The starting design is a 126-residue nanobody directed at a PUA-like domain-containing protein from Bacillota.

Target sequence: MIHELKTWSEYFHKLKTEEKTFEVRKNDRNFKVGDLLLLREYNPNTGYTNEVCWRKITYILDDPNFVKDGFVILGIKNAEVFF

Starting nanobody: QVQLVESGGGPVEAGGSLRLSCAASGRTFDSYHYAWFRQAPGKEREFLSVLFTRVNFASIADSVKGRFTMSRDPAKITVYLQMNGLKPEDTAVYYCAARDPTSSIFSISAEGFDDWGQGTQVTVSS

Predicted structure:
Amino acid sequence: MIHELKTWSEYFHKLKTEEKTFEVRKNDRNFKVGDLLLLREYNPNTGYTNEVCWRKITYILDDPNFVKDGFVILGIKNAEVFF
Amino acid sequence: QVQLVESGGGPVEAGGSLRLSCAASGRTFDSYHYAWFRQAPGKEREFLSVLFTRVNFASIADSVKGRFTMSRDPAKITVYLQMNGLKPEDTAVYYCAARDPTSSIFSISAEGFDDWGQGTQVTVSS
Repeated sequence: MIHELKTWSEYFHKLKTEEKTFEVRKNDRNFKVGDLLLLREYNPNTGYTNEVCWRKITYILDDPNFVKDGFVILGIKNAEVFF
Repeated sequence: QVQLVESGGGPVEAGGSLRLSCAASGRTFDSYHYAWFRQAPGKEREFLSVLFTRVNFASIADSVKGRFTMSRDPAKITVYLQMNGLKPEDTAVYYCAARDPTSSIFSISAEGFDDWGQGTQVTVSS
């Protein structure tokens, strides 16, 4: 499954440099380990910047003791070489 | 680099449909990502869609989502832009573009594409 996700500029920059290796998202897309993410940079003032990066979900943390109900934390890795 | 030839443009009435074709030559279909852009008179080129060929996934600009779809025919090394519910503001020159998927991959703006077709005119009458 491929998920196209809007990503605020601040977080996108850290994801692109791989300083940030996870995503916190509403659990509304039926995310699975092995799914691909197309992360699209979005600036709330000017809209999409047309900067993108590809990531693969390697881990999903949804334990309610550690993650707010209705959310998941996605562990991710670089997938650019495959696109 | 790849040679790109657009076709299928022309006059169309508002509410009508049109399918643009972009034939690529010289390489295999999976050698490139393909995109559609358009440019109205006096405006900058506007991103419409990109096909990430190796995963067969198309990203469509919000402004045309629901009306435009991108598709492919790998045997003919061709991508298509199906345009439905056309409006006068869709009048523009439509361009096909291609980029090497193994190059710098963080931009799908016009500057991120190396090869361009000549463009095909779409004119939507009211």

Residues are numbered sequentially along each chain, not by an antibody scheme. The nanobody meets the target's strands with two loops. In CDR2, Phe52, Val55 and Phe57 cover a hydrophobic patch formed by target Ile2, Leu38 and Trp54, while Ser59 hydrogen-bonds to target Glu4 and Arg40. In CDR3, the backbones of Phe106 and Ile108 pair with those of target Val52 and Asn50. All structures and binding effects described here are computed predictions, not measurements.

Each step makes one change to the baseline, the best design so far.

## Step 1: Ser107 to Gly

In CDR3, Ser107 hydrogen-bonds to target Glu51. Removing its side chain is predicted to diminish binding, so serine stays. The variant cannot be placed reliably on the target, leaving the lost hydroxyl and a looser backbone as possible causes.

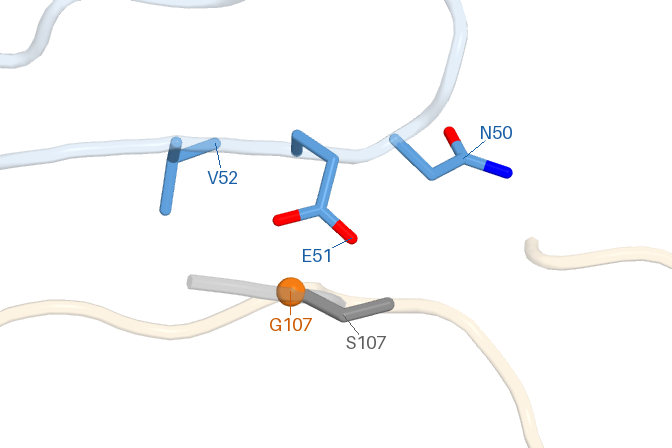
Ser107 to Gly beside target Asn50, Glu51 and Val52, with the old side chain gray, the new residue orange and the target's residues blue. Each close-up shows one of several predicted models, with close polar atoms joined by dashes; the description keeps to bonds found in a majority of the models.

## Step 2: Phe57 to Tyr

Phe57 of CDR2 rests against target Ile2, Glu4 and Leu38. With tyrosine, predicted affinity is higher, and this design becomes the baseline. The ring keeps those contacts and gains a hydrogen bond to Glu4. Tyrosine probably suits a site where hydrophobic surface borders a carboxylate, since it can serve both.

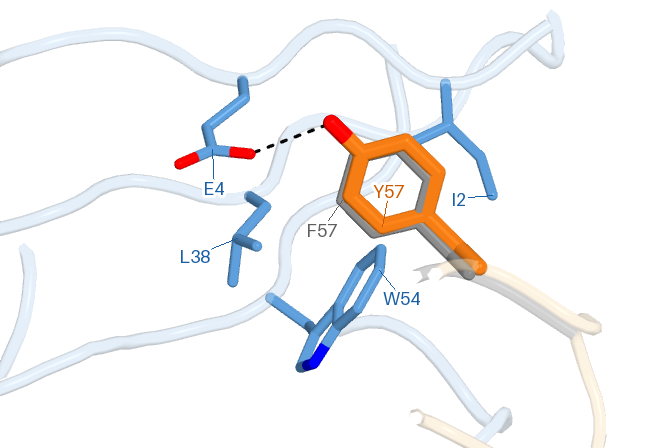
Phe57 to Tyr among target Ile2, Glu4, Leu38 and Trp54.

## Step 3: Pro101 to Leu

Pro101 in CDR3 only grazes target Phe82 and Phe83. Leucine leaves the modelled interaction about the same and is not kept. It merely brushes Phe83, so its larger hydrophobic side chain apparently finds little to bury.

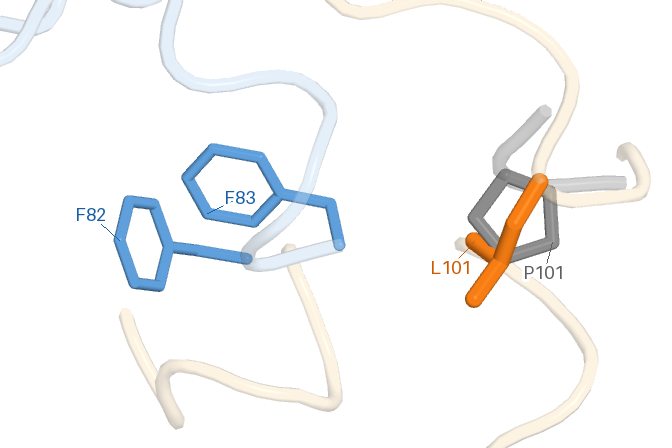
Pro101 to Leu near target Phe82 and Phe83.

## Step 4: Tyr57 to Lys

The binder's Tyr57 lies against target Ile2 and Leu38 and hydrogen-bonds to Glu4. The lysine variant is far inferior by the score, and tyrosine remains. No dependable bound arrangement emerges. Although lysine could in principle pair with Glu4, a flexible, charged chain is probably a poor substitute for the ring.

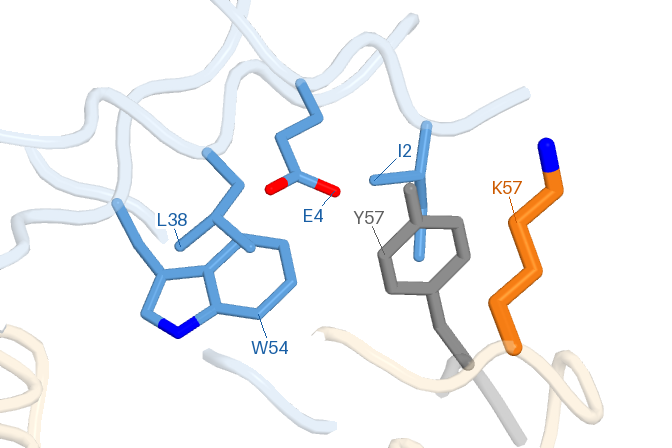
Tyr57 to Lys with target Ile2, Glu4, Leu38 and Trp54.

## Step 5: Ile105 to Asp

Ile105 of CDR3 contacts target Lys16 and Cys53. Predicted affinity is essentially unchanged with aspartate, so the baseline stands. Asp105 keeps the Cys53 contact, leaves Lys16 and forms a salt bridge with target Arg55. The new charge pair may simply offset the lost packing and the cost of stripping water from a carboxylate.

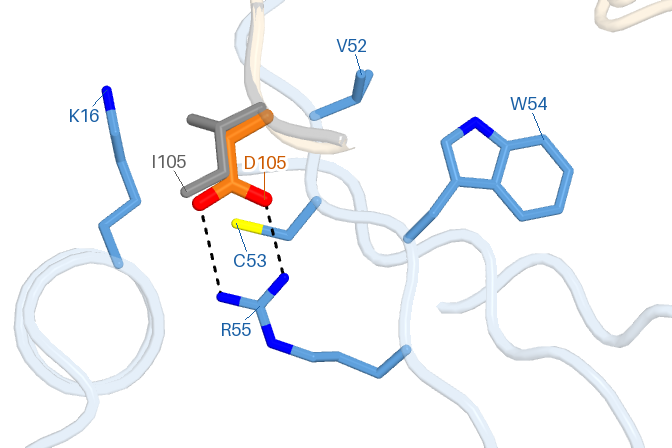
Ile105 to Asp alongside target Lys16, Cys53 and Arg55.

## Step 6: Phe52 to Ile

In CDR2, Phe52 sits against target Leu38 and Trp54. The modelled interaction gets weaker with isoleucine, which is discarded. Ile52 reaches only Trp54, while binder Val55 loses target Trp54 and binder Tyr57 loses target Leu38. The larger ring thus seems to help seat its neighbors on the patch.

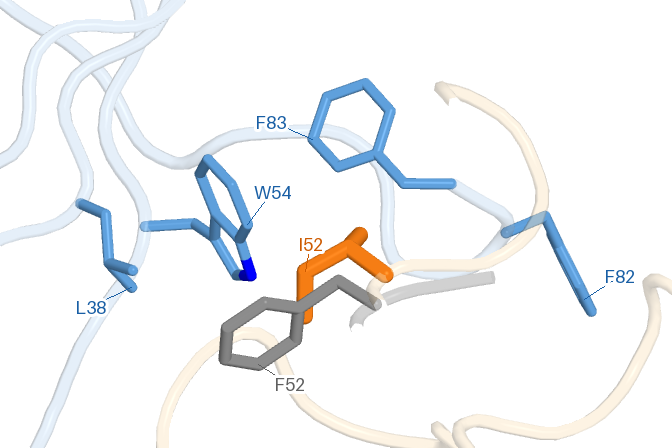
Phe52 to Ile with target Leu38, Trp54, Phe82 and Phe83.

## Step 7: Ser107 to Gly

This change now comes in the baseline carrying Tyr57, where Ser107 still hydrogen-bonds to target Glu51. Predicted affinity is lower, and serine is retained. Gly107 makes only glancing contact with target Asn50 and Glu51. Binder Ser104 also loses a backbone hydrogen bond to target Trp54, and Ile105 parts from target Lys16 and Cys53, suggesting that the hydroxyl steadies this stretch of CDR3.

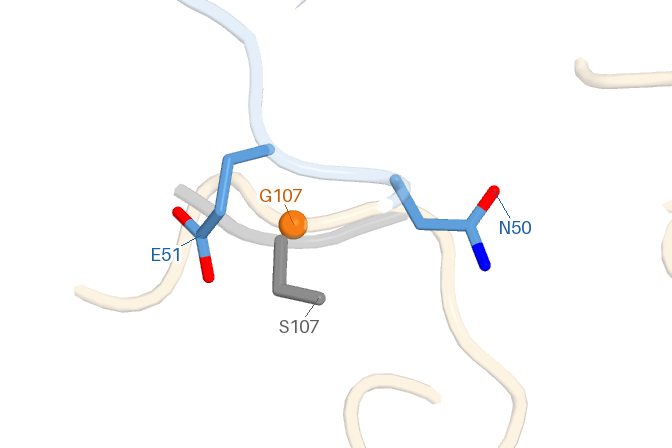
Ser107 to Gly next to target Asn50 and Glu51.

## Step 8: Ser107 to Thr

The same serine, partner of target Glu51, now gains a methyl group. The two designs are about level by the score, so the baseline is unaltered. Thr107 preserves the Glu51 bond and adds one to the backbone of target Asn50, a residue that binder Ser109 now also touches. Keeping the hydroxyl appears sufficient, and the extra contacts bring no evident benefit.

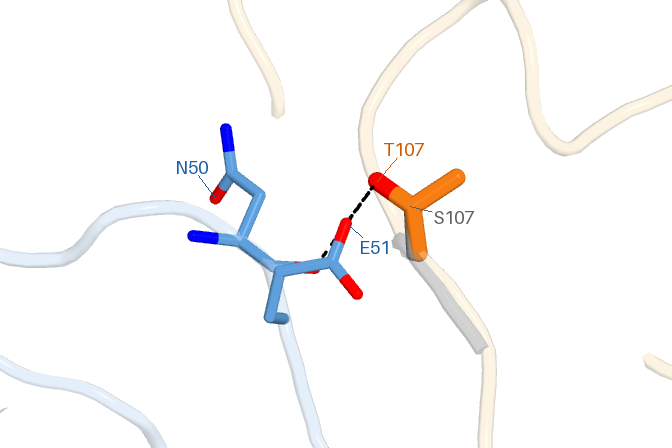
Ser107 to Thr next to target Asn50 and Glu51.

## Step 9: Tyr57 to Gln

Tyr57 offers a ring to target Ile2 and Leu38 and a hydrogen bond to Glu4. Glutamine is predicted to diminish binding sharply and is rejected. The variant's placement is uncertain, but together with lysine it suggests that hydrogen-bonding ability cannot replace an aromatic surface here.

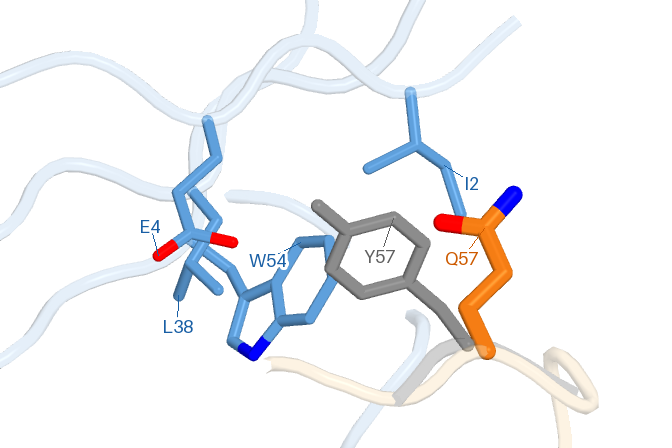
Tyr57 to Gln, superimposed on the earlier design's pose, with target Ile2, Glu4, Leu38 and Trp54.

## Step 10: Val55 to Trp

Val55 in CDR2 nestles against target Ile2 and Trp54. The tryptophan design is inferior by the score, and valine stays. Trp55 keeps Trp54 but exchanges Ile2 for target Leu36, perhaps because the bulky indole cannot fit where valine sits.

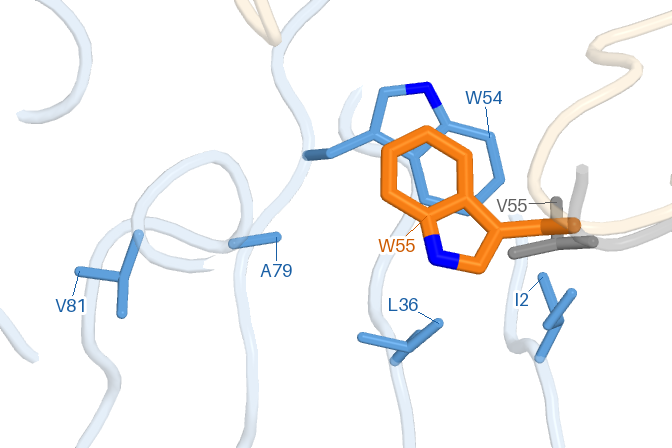
Val55 to Trp among target Ile2, Leu36, Trp54, Ala79 and Val81.

## Step 11: Pro101 to Ala

Pro101 lies at the fringe of target Phe82 and Phe83. Alanine makes no appreciable difference to predicted affinity and is not adopted. It skims the same two rings. With proline, leucine and alanine all comparable, this side chain probably contributes little.

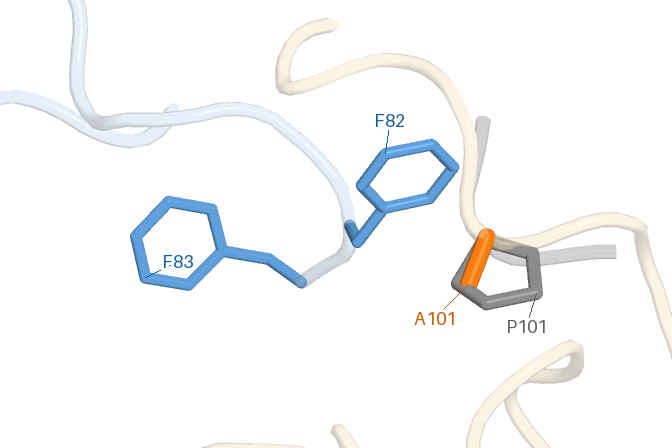
Pro101 to Ala near target Phe82 and Phe83.

## Step 12: Ser103 to Gly

Ser103 of CDR3 has only marginal contact with target Phe82. Glycine is predicted to boost binding greatly and joins Tyr57 in the baseline. Gly103 forms a backbone-to-backbone hydrogen bond with Phe82, while neighboring Ser104 gains a hydrogen bond to target Arg55 and contact with target Phe83. Glycine tolerates backbone angles and close approaches that other residues disfavor, which may let the loop settle against the target.

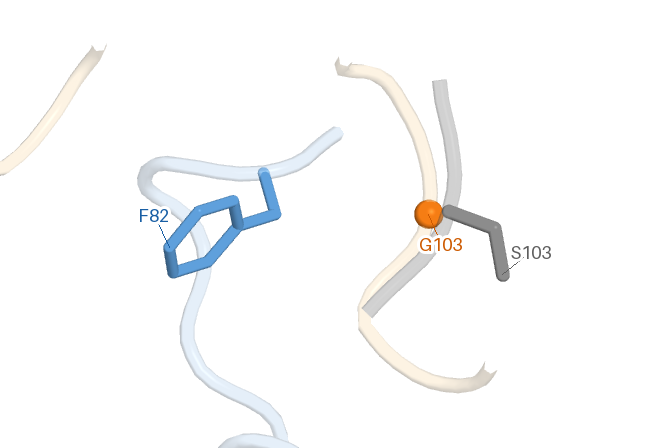
Ser103 to Gly beside target Phe82.

## Step 13: Val55 to Trp

In the baseline carrying Gly103, Val55 is surrounded by target Ile2, Leu36, Trp54, Val81 and Phe82. With tryptophan the modelled interaction gets much weaker, so valine again remains. The variant has no trustworthy docking, but a more enclosed site would plausibly leave even less room for an indole than in step 10.

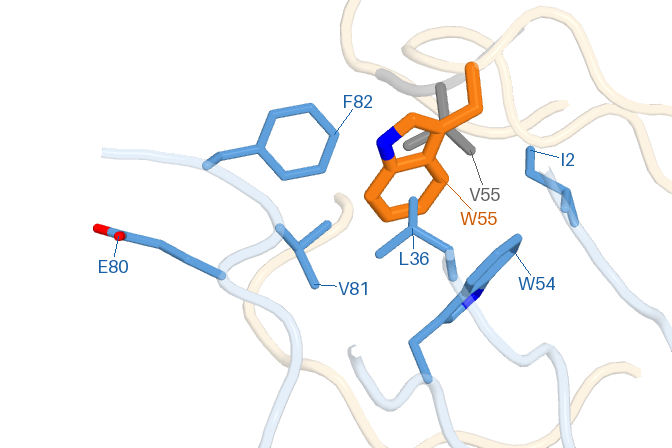
Val55 to Trp among target Ile2, Leu36, Trp54, Val81 and Phe82.

## Step 14: Gly103 to Thr

The backbone of Gly103 hydrogen-bonds to that of target Phe82. Predicted affinity is far lower with threonine, and glycine is kept. Thr103 loses that bond and just brushes target Phe83, while binder Ser104 loses its bond to target Arg55. As with serine, a side chain here seems to obstruct the loop's fit.

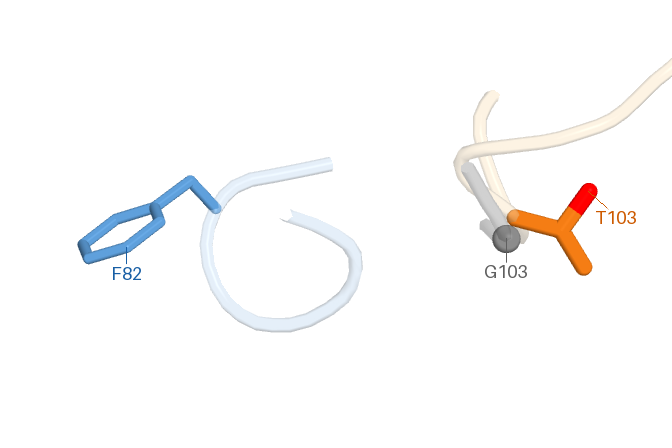
Gly103 to Thr beside target Phe82.

## Step 15: Ile108 to Asn

Ile108 in CDR3 pairs its backbone with target Asn50 and leans on both Asn50 and Val52. The asparagine design is superior by the score and becomes the baseline. Asn108 keeps the Asn50 contacts but releases Val52. In the framework, Asp62 gains a salt bridge to target Arg40, although Lys65 brings a like charge near that arginine. Binder His33, Ser104 and Phe106 lose packing against target Phe82, Phe83 and Val52, respectively. The nanobody may shift slightly, but these mixed effects do not clearly explain the gain.

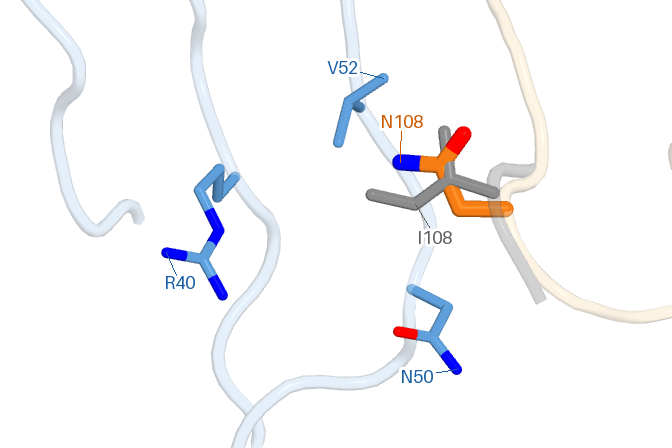
Ile108 to Asn with target Arg40, Asn50 and Val52.

## Step 16: Asn108 to Leu

Asn108 touches target Asn50 and shares a backbone hydrogen bond with it. Leucine is predicted to diminish binding, so asparagine stays. Leu108 holds those contacts, and both it and binder Phe106 now press against target Val52. The added packing does not explain the loss, though with isoleucine and leucine both trailing asparagine, the position may prefer a polar residue.

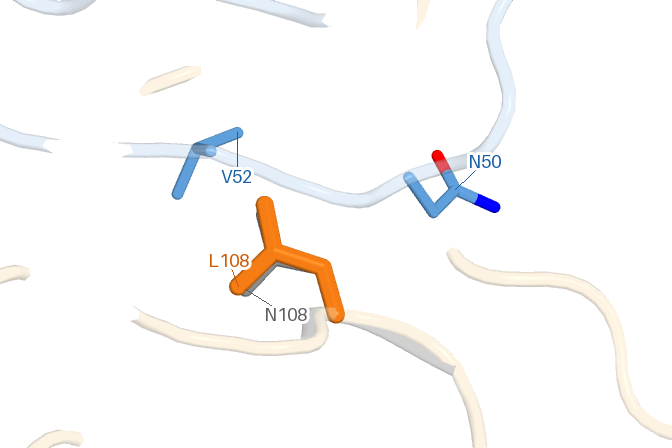
Asn108 to Leu with target Asn50 and Val52.

## The final design

The best design overall comes from step 15 and carries Phe57 to Tyr, Ser103 to Gly and Ile108 to Asn. It is far superior to the start by the score, and its interface is predicted with confidence.

Final nanobody: QVQLVESGGGPVEAGGSLRLSCAASGRTFDSYHYAWFRQAPGKEREFLSVLFTRVNYASIADSVKGRFTMSRDPAKITVYLQMNGLKPEDTAVYYCAARDPTGSIFSNSAEGFDDWGQGTQVTVSS

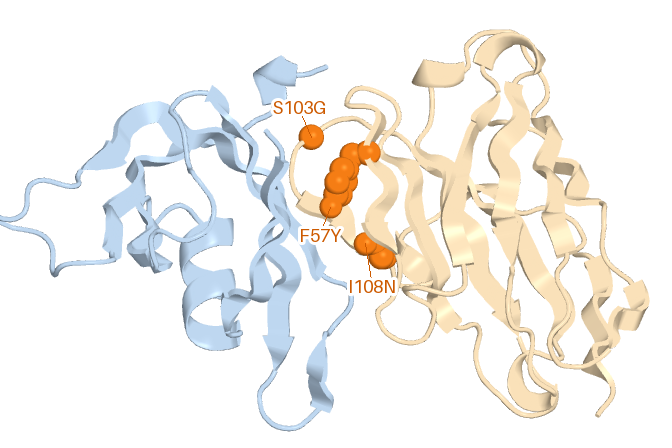
The final complex, with the target pale blue, the binder pale orange and side chains that differ from the start as orange spheres.

## What the target wants

In CDR2, the predictions favor aromatic rings at binder positions 52 and 57 and a compact valine at 55, together covering target Ile2, Leu38 and Trp54. Tyr57 and Ser59 supply hydroxyls for target Glu4, while framework Asp62 pairs with target Arg40.

In CDR3, they favor backbone pairing of positions 104, 106 and 108 with target Trp54, Val52 and Asn50, supported by glycine at 103, a hydroxyl at 107 and asparagine at 108. Gly103's bond to target Phe82 is not among the final contacts, so its value may lie in loop shape. Positions 101 and 105 tolerate the changes tried.

The predictions disfavor removing the ring at 52 or 57, crowding 55 with tryptophan, adding a side chain at 103, placing glycine at 107, and putting a branched hydrophobic residue at 108.